Editing an antibody Fv against an ACT domain-containing protein

A glycine just past the end of a helix marks this site on the target, an ACT domain-containing protein from Candidatus Micrarchaeota. With no side chain, it leaves its backbone open to a binder.

Target sequence: MKELLVLAKDRIGLLADLSYALGQENVNIESISADTMGDKAVIHLVVSDEKKGKEILERRGFIVLSSDAMVVKVIDRPGELAKVARTLSDAKVNIKNVQLVTKERNIALYLFRVDNVKKASSLLKGYM

Starting Fv: VH: QVQLVQSGAEVKKPGASVKVSCKASGYIFDIHWIHWVRQAPGQGLEWIGKILPYSGYTHFNQKFEDRATLTVDRSTSTVYMELSSLRSEDTAVYYCAKAWENDLDYWGQGTTVTVSS VL: DIQMTQSPSSLSASVGDRVTITCRTSGNIHGFLAWYQQKPGKAPKLLIYNANSLEDAVPSRFSGSGSGTDYTLTISSLQPEDFATYYCQHYYDFPTTFGGGTKVEIK

Co-folded model of the target and the binder:
């Protein structure tokens, strides 16, 4: 999969700037979607050249996440993160790392690294 | 509260190297850029380069590319900037600063590096 | 590299004055510009990002404007604590560069 996962500060012109940066160096965007939470954006990209695309975006100051990463929205209350972790473990998805990205109001955004992103994403689609 | 605490002042001779540390706290270290900027006495600000602790990705001002090295120790939330082949014009205050992208929202206190014979 | 020409290089003004500092770029930077305040012996402090967005806890007397190659920092009513040097920074292309600075003296 040539998908890039980008974590950014949400702002006017974000997608346009990202598209422009890639286009200036002849990397074509084949698919793009963005989801926002507060002042943060999670951008999913499929590009014609993954390695080149990653370099361009990082050089421009974008945060490109590793291919085993996913972003999960969780209600910021006791036990809610444990429910997510249990869902993954029950389906035999190994969690390599979990990191809090931000909190806004009563929602927490977590960065998960897992051994099976496709399965994890399917299991957690209501959290994403 | 965000803090970037840098190592102390250094006095070096021409041709030597200097390594400045920047210890971060109060935010999620891995997912913020650390930039390095210097300021010669009575002069403006000059960008040296940046590192993302998450991936280890570095990008440098071409002026410094051959002499500057940025490294990270994620276990101590510390970034190191090393500048080699020092010259008198490298005398400056060296700052680390954090960013989501390139707007430098928190800065360290600065480290004075003096290069003299 | 994109050149940043900041003017004036210094100015003197009285408390209450409206102060305008300009930053002109050698190429279009599409609003990717920040303004910083630096007091003697201290690290710079971010005031404005993305040309016109005010950083948290920065007084509303500071504002940024401009587009393309011409950008402005305005202090609507100068206060005694605004004595400092001000820098613009572009982050559109490589390397990111800073203007030469504007020293504001209060008289």
């Amino acid at each position: 999969m040539k998908e890039l996962l980008v974590l950014a500060k949400d702002r006017i012109g974000l997608l346009a700037d990202l598209s422009y940066a890639l286009g200036q160096e002849n990397v074509n965007i084949e698919s793009i979607s963005a989801d926002t939470m507060g002042d943060k954006a999670v951008i999913h990209l499929v590009v014609s050249d993954e390695k080149k695309g990653k370099e361009i975006l990082e050089r421009r100051g974008f945060i490109v996440l590793s291919s085993d990463a996913m972003v999960v929205k969780v209600i910021d209350r006791p036990g809610e993160l444990a429910k997510v972790a249990r869902t993954l473990s029950d389906a035999k998805v190994n969690i390599k790392n979990v990191q809090l990205v931000t909190k806004e109001r009563n929602i927490a955004l977590y960065l998960f690294r897992v051994d099976n992103v496709k399965k994890a994403s399917s299991l957690l689609k209501g959290y994403m | 509260q965000v803090q970037l605490v840098q190592s102390g002042a250094e006095v070096k001779k021409p041709g030597a190297s200097v390594k400045v540390s920047c210890k971060a706290s109060g935010y999620i270290f891995d997912i913020h850029w650390i930039h390095w900027v210097r300021q010669a006495p009575g002069q403006g600000l000059e960008w040296i380069g940046k590192i993302l602790p998450y991936s280890g990705y570095t990008h440098f001002n071409q002026k410094f590319e051959d002499r500057a090295t940025l490294t990270v120790d994620r276990s101590t939330s510390t970034v190191y900037m090393e500048l080699s082949s020092l010259r008198s014009e490298d005398t400056a205050v060296y700052y680390c600063a954090k960013a989501w992208e390139n707007d430098l929202d928190y800065w360290g206190q600065g480290t004075t590096v003096t290069v003299s014979s | 590299d994109i050149q940043m020409t900041q003017s004036p290089s210094s100015l003197s003004a009285s408390v209450g004055d409206r102060v305008t500092i300009t930053c002109r770029t050698s190429g279009n930077i599409h609003g990717f510009l920040a303004w910083y305040q630096q007091k003697p012996g201290k690290a710079p402090k971010l005031l404005i990002y993305n040309a016109n967005s005010l950083e948290d806890a920065v007084p509303s007397r500071f504002s940024g404007s401009g587009s393309g190659t011409d950008y402005t920092l305005t202090i609507s009513s100068l206060q005694p604590e605004d004595f400092a040097t001000y820098y613009c920074q572009h982050y559109y292309d490589f390397p990111t560069t800073f203007g030469g600075g504007t020293k504001v003296e209060i008289k």

Every structure and change in binding described here is computed, and none is measured. Binder residues are marked heavy or light, and all others belong to the target. Numbering is sequential along each chain. Each mutant is compared with the parent sequence, the best design up to that point.

1. What does heavy Y54S do? Prediction: The edit is computed to be strongly unfavorable. The tyrosine lies against L65, S66 and L111 and hydrogen-bonds to both the side chain and backbone of S66. Serine is probably too short to do the same, though the mutant yields no reliable model of the complex.

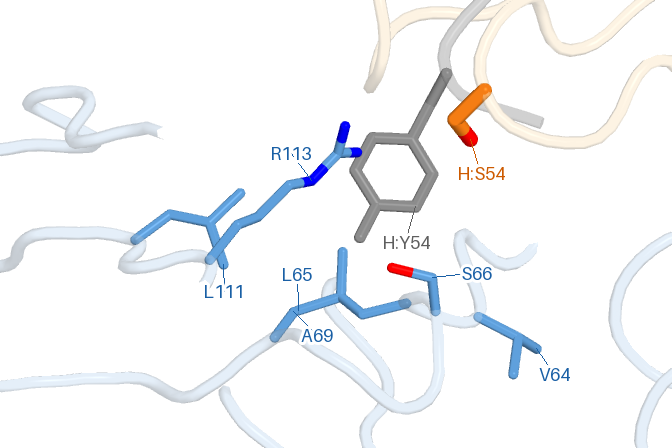
Heavy Y54S, with the old side chain gray, the new one orange, and target residues including L65, S66 and L111 blue. Each close-up shows one of several predicted models, with close polar atoms joined by dashes; the text follows the consensus of the predictions, so the two can differ.

2. How do heavy D30Y and heavy I31L fare together? Prediction: Computed binding is about the same, so neither is kept. Heavy Y30 touches Q99 without the aspartate's hydrogen bond, while heavy L31 meets L7 and V101 as isoleucine does. Heavy I28 loses contact with L100.

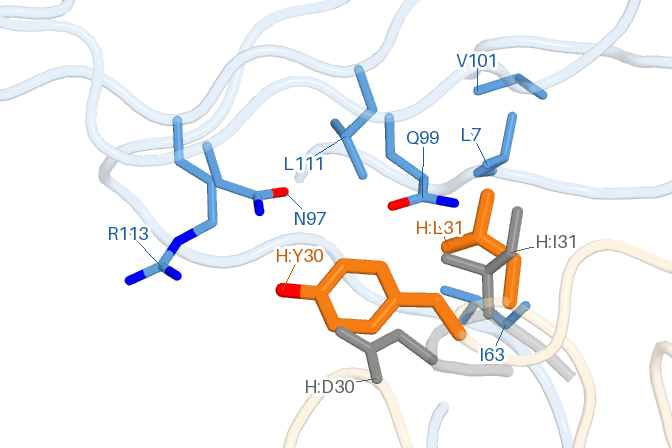
Heavy D30Y and I31L, with target L7, Q99 and V101.

3. What about heavy I31L alone? Prediction: The predicted effect is positive, and the edit enters the parent sequence. Leucine stays against L7 but leaves V101, and heavy I28 again loses L100, so the contacts do not explain the gain. The comparison suggests that heavy D30Y cancels this benefit in the previous mutant.

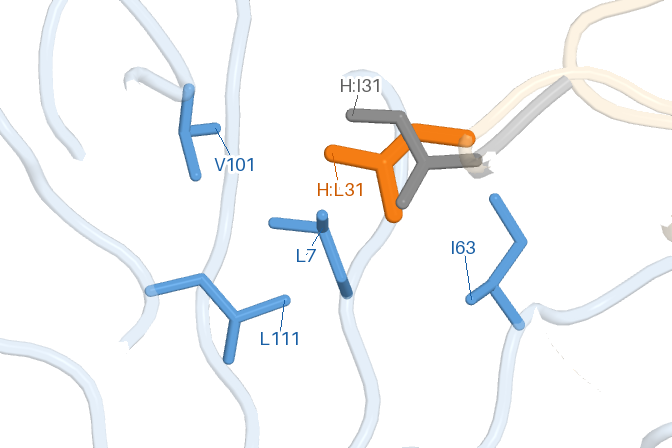
Heavy I31L, with target L7, I63, V101 and L111.

4. What follows from heavy D30R with light F32L? Prediction: Predicted affinity rises, and both edits are carried forward. Heavy R30 only grazes Q99, giving up a hydrogen bond, and light L32 brushes R11 and D17 where phenylalanine rests on D17. A new salt bridge from light D93 to R60 may account for the gain, but neither edit can be credited alone.

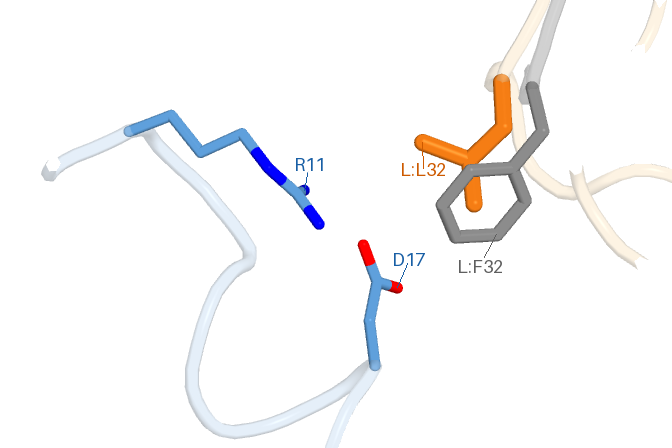
Light F32L, with target R11 and D17.

5. Does heavy Y57F change anything? Prediction: The predicted effect is neutral, and the parent sequence stands. Removing the hydroxyl costs a hydrogen bond to E55, but the ring still lies along E55, E58 and R59, and heavy H59 gains a bond to the R59 backbone. The ring appears to matter more than its hydroxyl.

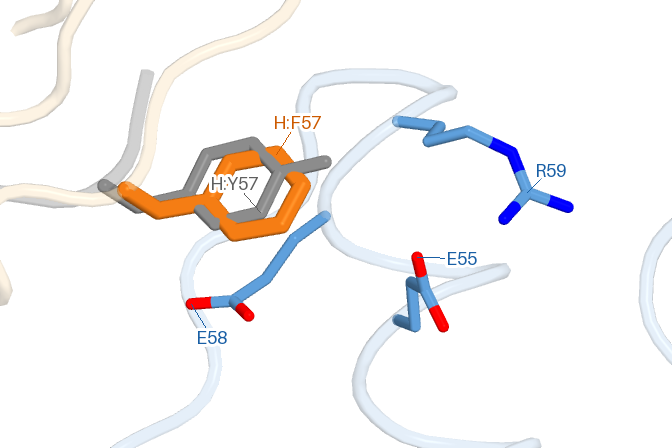
Heavy Y57F, with target E55, E58 and R59.

6. What happens with heavy I28F and heavy K50Y? Prediction: Predicted affinity falls, and the pair is dropped. Heavy position 28 shifts from V101 to L100. Heavy Y50 hydrogen-bonds to the backbone of E58, R59 and G61, where lysine reaches only R59. However, contacts from heavy L31 to L7, heavy W33 to E58 and heavy Y57 to R59 disappear, and heavy R30 nears the like-charged R113. The added bulk may unsettle its neighbors.

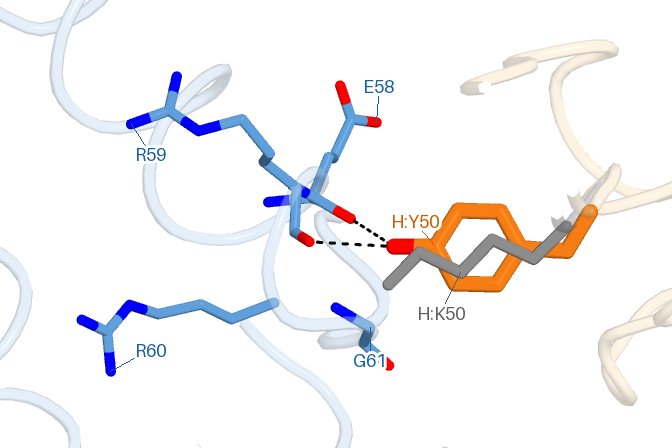
Heavy K50Y, with target E58, R59, R60 and G61.

7. How does heavy W33F with heavy E101D compare? Prediction: This mutant is computed to be unfavorable and is set aside. Phenylalanine still covers G61 but lacks the ring NH to bond with its backbone, and it no longer reaches E58. Aspartate keeps the R11 salt bridge but loses contact with G61. Either shortening could be responsible.

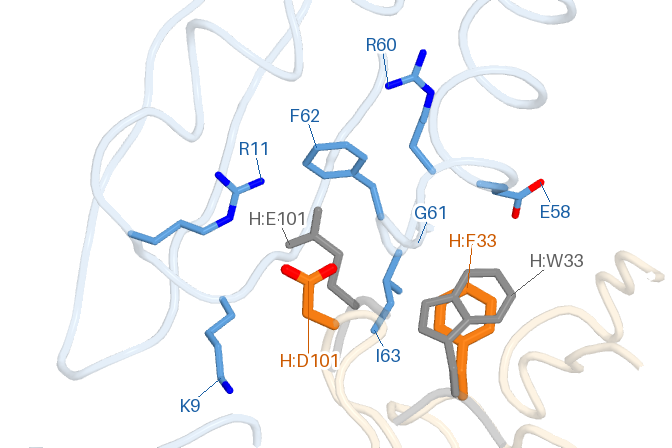
Heavy W33F and E101D, with target R11, E58 and G61.

8. What comes of heavy L52F and heavy Y54V? Prediction: The predicted effect is strongly negative, leaving the parent sequence unchanged. Beforehand, heavy L52 sits on I63, and heavy Y54 engages L65, S66 and L111. The mutant cannot be placed with confidence. Losing the tyrosine is a plausible cause, given heavy Y54S, but the larger heavy F52 may contribute.

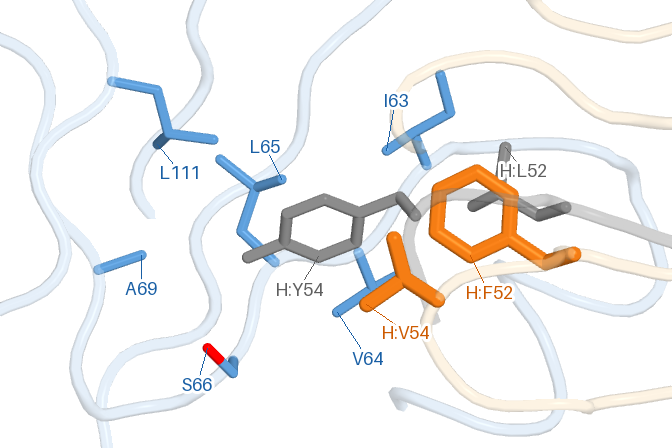
Heavy L52F and Y54V, with target I63, L65, S66 and L111.

9. What if heavy Y57F is paired with heavy W100F? Prediction: The pair is computed to be favorable, and both edits stay. Heavy F57 again keeps its packing without the E55 hydrogen bond. Heavy F100 retains the tryptophan's contacts with L7, K9, K40 and I63 and adds A8. Nearby, heavy E101 trades G61 for F62 and loses its R11 salt bridge. Since heavy Y57F alone is neutral, the gain probably comes from the smaller ring at heavy position 100 fitting the strand better.

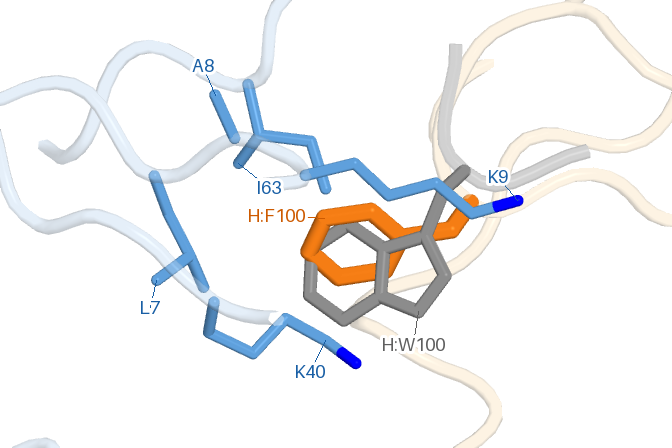
Heavy W100F, with target L7, A8, K9, K40 and I63.

10. What is the effect of heavy R30E? Prediction: Predicted affinity holds roughly steady, and the edit is not adopted. Glutamate hydrogen-bonds to Q99, which arginine hardly reaches, but that bond alone seems to add little.

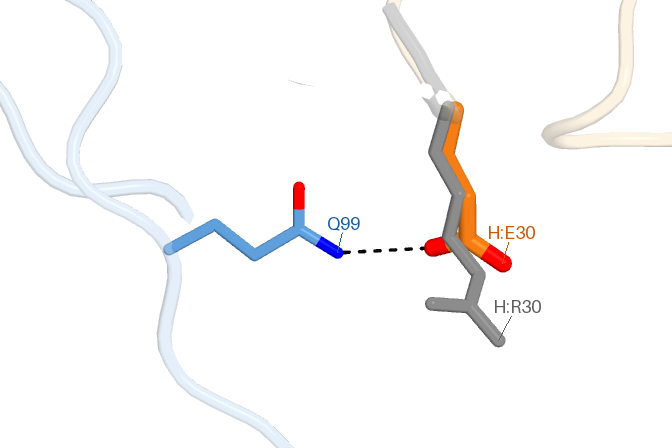
Heavy R30E, with target Q99.

11. How do heavy L31E and light L32P fare? Prediction: Predicted affinity falls steeply, and both are discarded. Heavy position 31 leaves V101 for Q99, while light position 32 leaves R11 and only skims D17. A charge beside a nonpolar patch could be costly, and proline could distort the light-chain loop, but this mutant cannot separate the two.

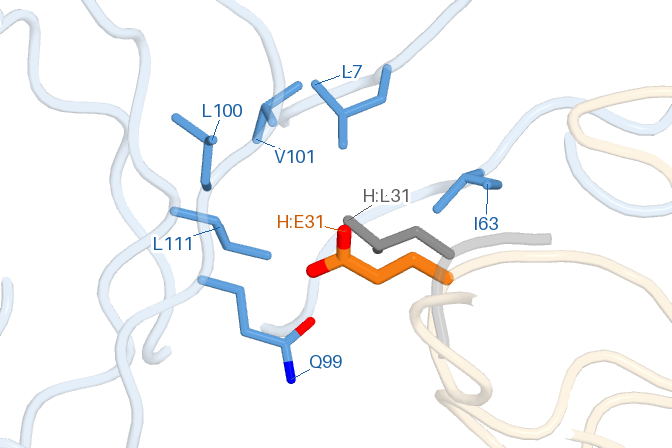
Heavy L31E, with target L7, Q99, V101 and L111.

12. What does light Y92F do? Prediction: Modelled binding is essentially unchanged, so tyrosine stays. Either ring rests on Y20, and the hydrogen bond to R60 comes from the binder's backbone, which needs no hydroxyl. Heavy E101 regains its R11 salt bridge without evident benefit.

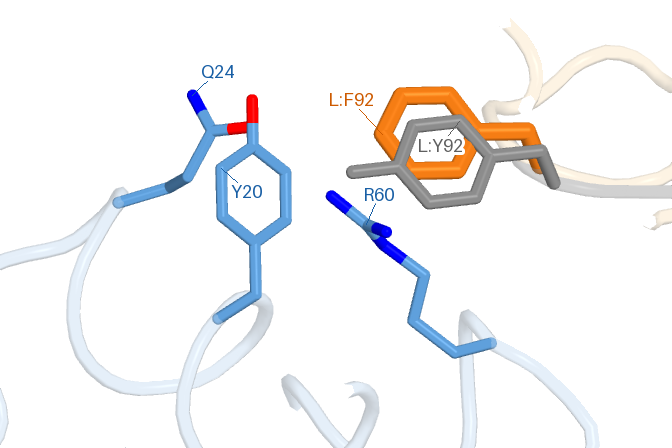
Light Y92F, with target Y20, Q24 and R60.

13. What happens when heavy R30E accompanies light L32N? Prediction: The predicted effect is positive, and both join the parent sequence. Heavy E30 again bonds to Q99. Where leucine simply leans on R11, light N32 hydrogen-bonds to R11 and D17. Heavy L31 also picks up L111, light Y92 reaches D17, and heavy E101 pairs with R11. As heavy R30E alone is neutral, the likely source is the amide suiting its charged neighbors, perhaps with help from the glutamate.

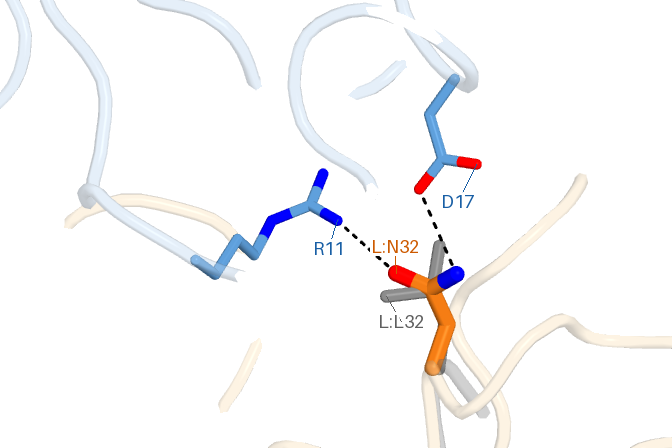
Light L32N, with target R11 and D17.

14. How does heavy I28T compare? Prediction: Predicted affinity rises, and the edit is kept. Isoleucine makes only glancing contact with Q99 and L100, whereas threonine settles against Q99 and hydrogen-bonds to the L100 backbone. Heavy E30 also closes on Q99, although light N32 loses its bond to R11. A small polar side chain seems to suit this exposed stretch of strand.

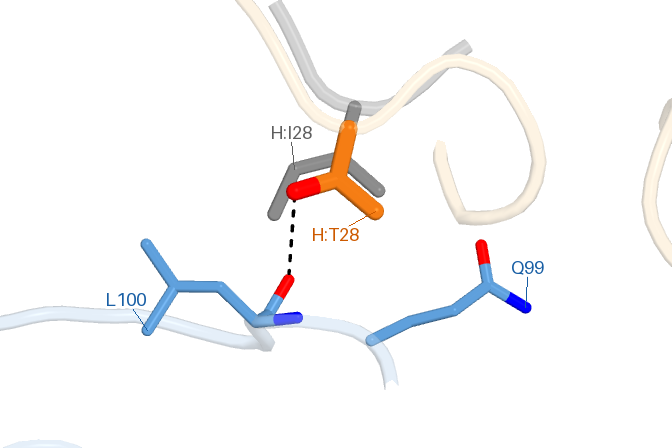
Heavy I28T, with target Q99 and L100.

15. What follows from heavy S55F? Prediction: The edit is computed to be highly unfavorable and is left out. Serine hydrogen-bonds to E58, while phenylalanine lies on L65 and S66 instead. Heavy Y54 loses L65 and its bond to the S66 backbone, moving toward Q99 and R113, and heavy T28 loses its bond to L100. The new ring apparently crowds the tyrosine out.

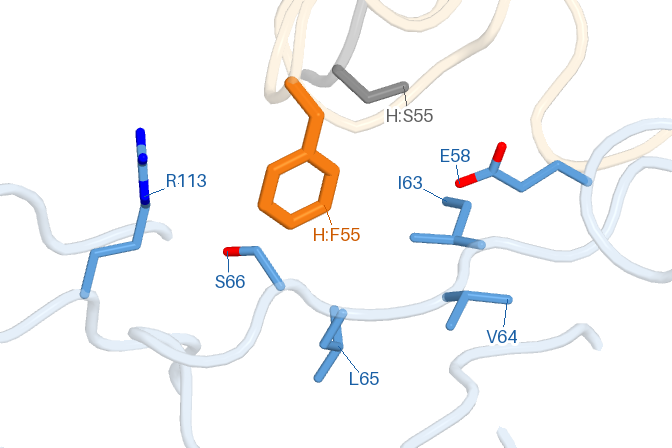
Heavy S55F, with target E58, L65, S66 and R113.

The best design overall carries heavy I28T, D30E, I31L, Y57F and W100F, plus light F32N. It is computed to be far more favorable than the start, and its interface is modelled with confidence.

Final Fv: VH: QVQLVQSGAEVKKPGASVKVSCKASGYTFELHWIHWVRQAPGQGLEWIGKILPYSGFTHFNQKFEDRATLTVDRSTSTVYMELSSLRSEDTAVYYCAKAFENDLDYWGQGTTVTVSS VL: DIQMTQSPSSLSASVGDRVTITCRTSGNIHGNLAWYQQKPGKAPKLLIYNANSLEDAVPSRFSGSGSGTDYTLTISSLQPEDFATYYCQHYYDFPTTFGGGTKVEIK

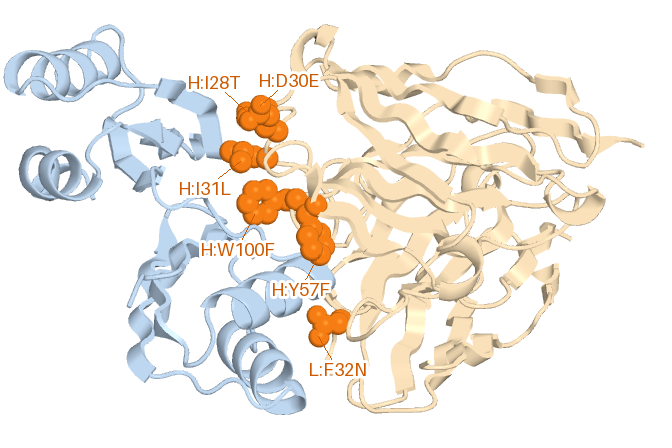
The final complex, with the target pale blue, the binder pale orange, and side chains that differ from the start as orange spheres.

What does this target want from a binder? The predictions favor tyrosine at heavy 54 against L65, S66 and L111, with a small neighbor, heavy S55, bonding to E58. They favor nonpolar cover for the strands, with heavy L31 on V101 and L111 and heavy F100 around L7 and A8. Polar partners suit the edges: heavy T28 at the L100 backbone and, probably, light N32 at D17.

The best model also holds the backbone from E58 to G61 through heavy W33, K50 and N102, and pairs R11, K9 and R60 with heavy E101, heavy D103 and light D93. The rings at heavy 57 and light 92 need no hydroxyl, and heavy 30 accepts either charge.

The predictions argue against shrinking heavy Y54 or placing a bulky ring at heavy 55. Less certainly, because these edits come in pairs, they discourage larger rings at heavy 28, 50 and 52, shorter side chains at heavy 33 and 101, an acid at heavy 31, and proline at light 32.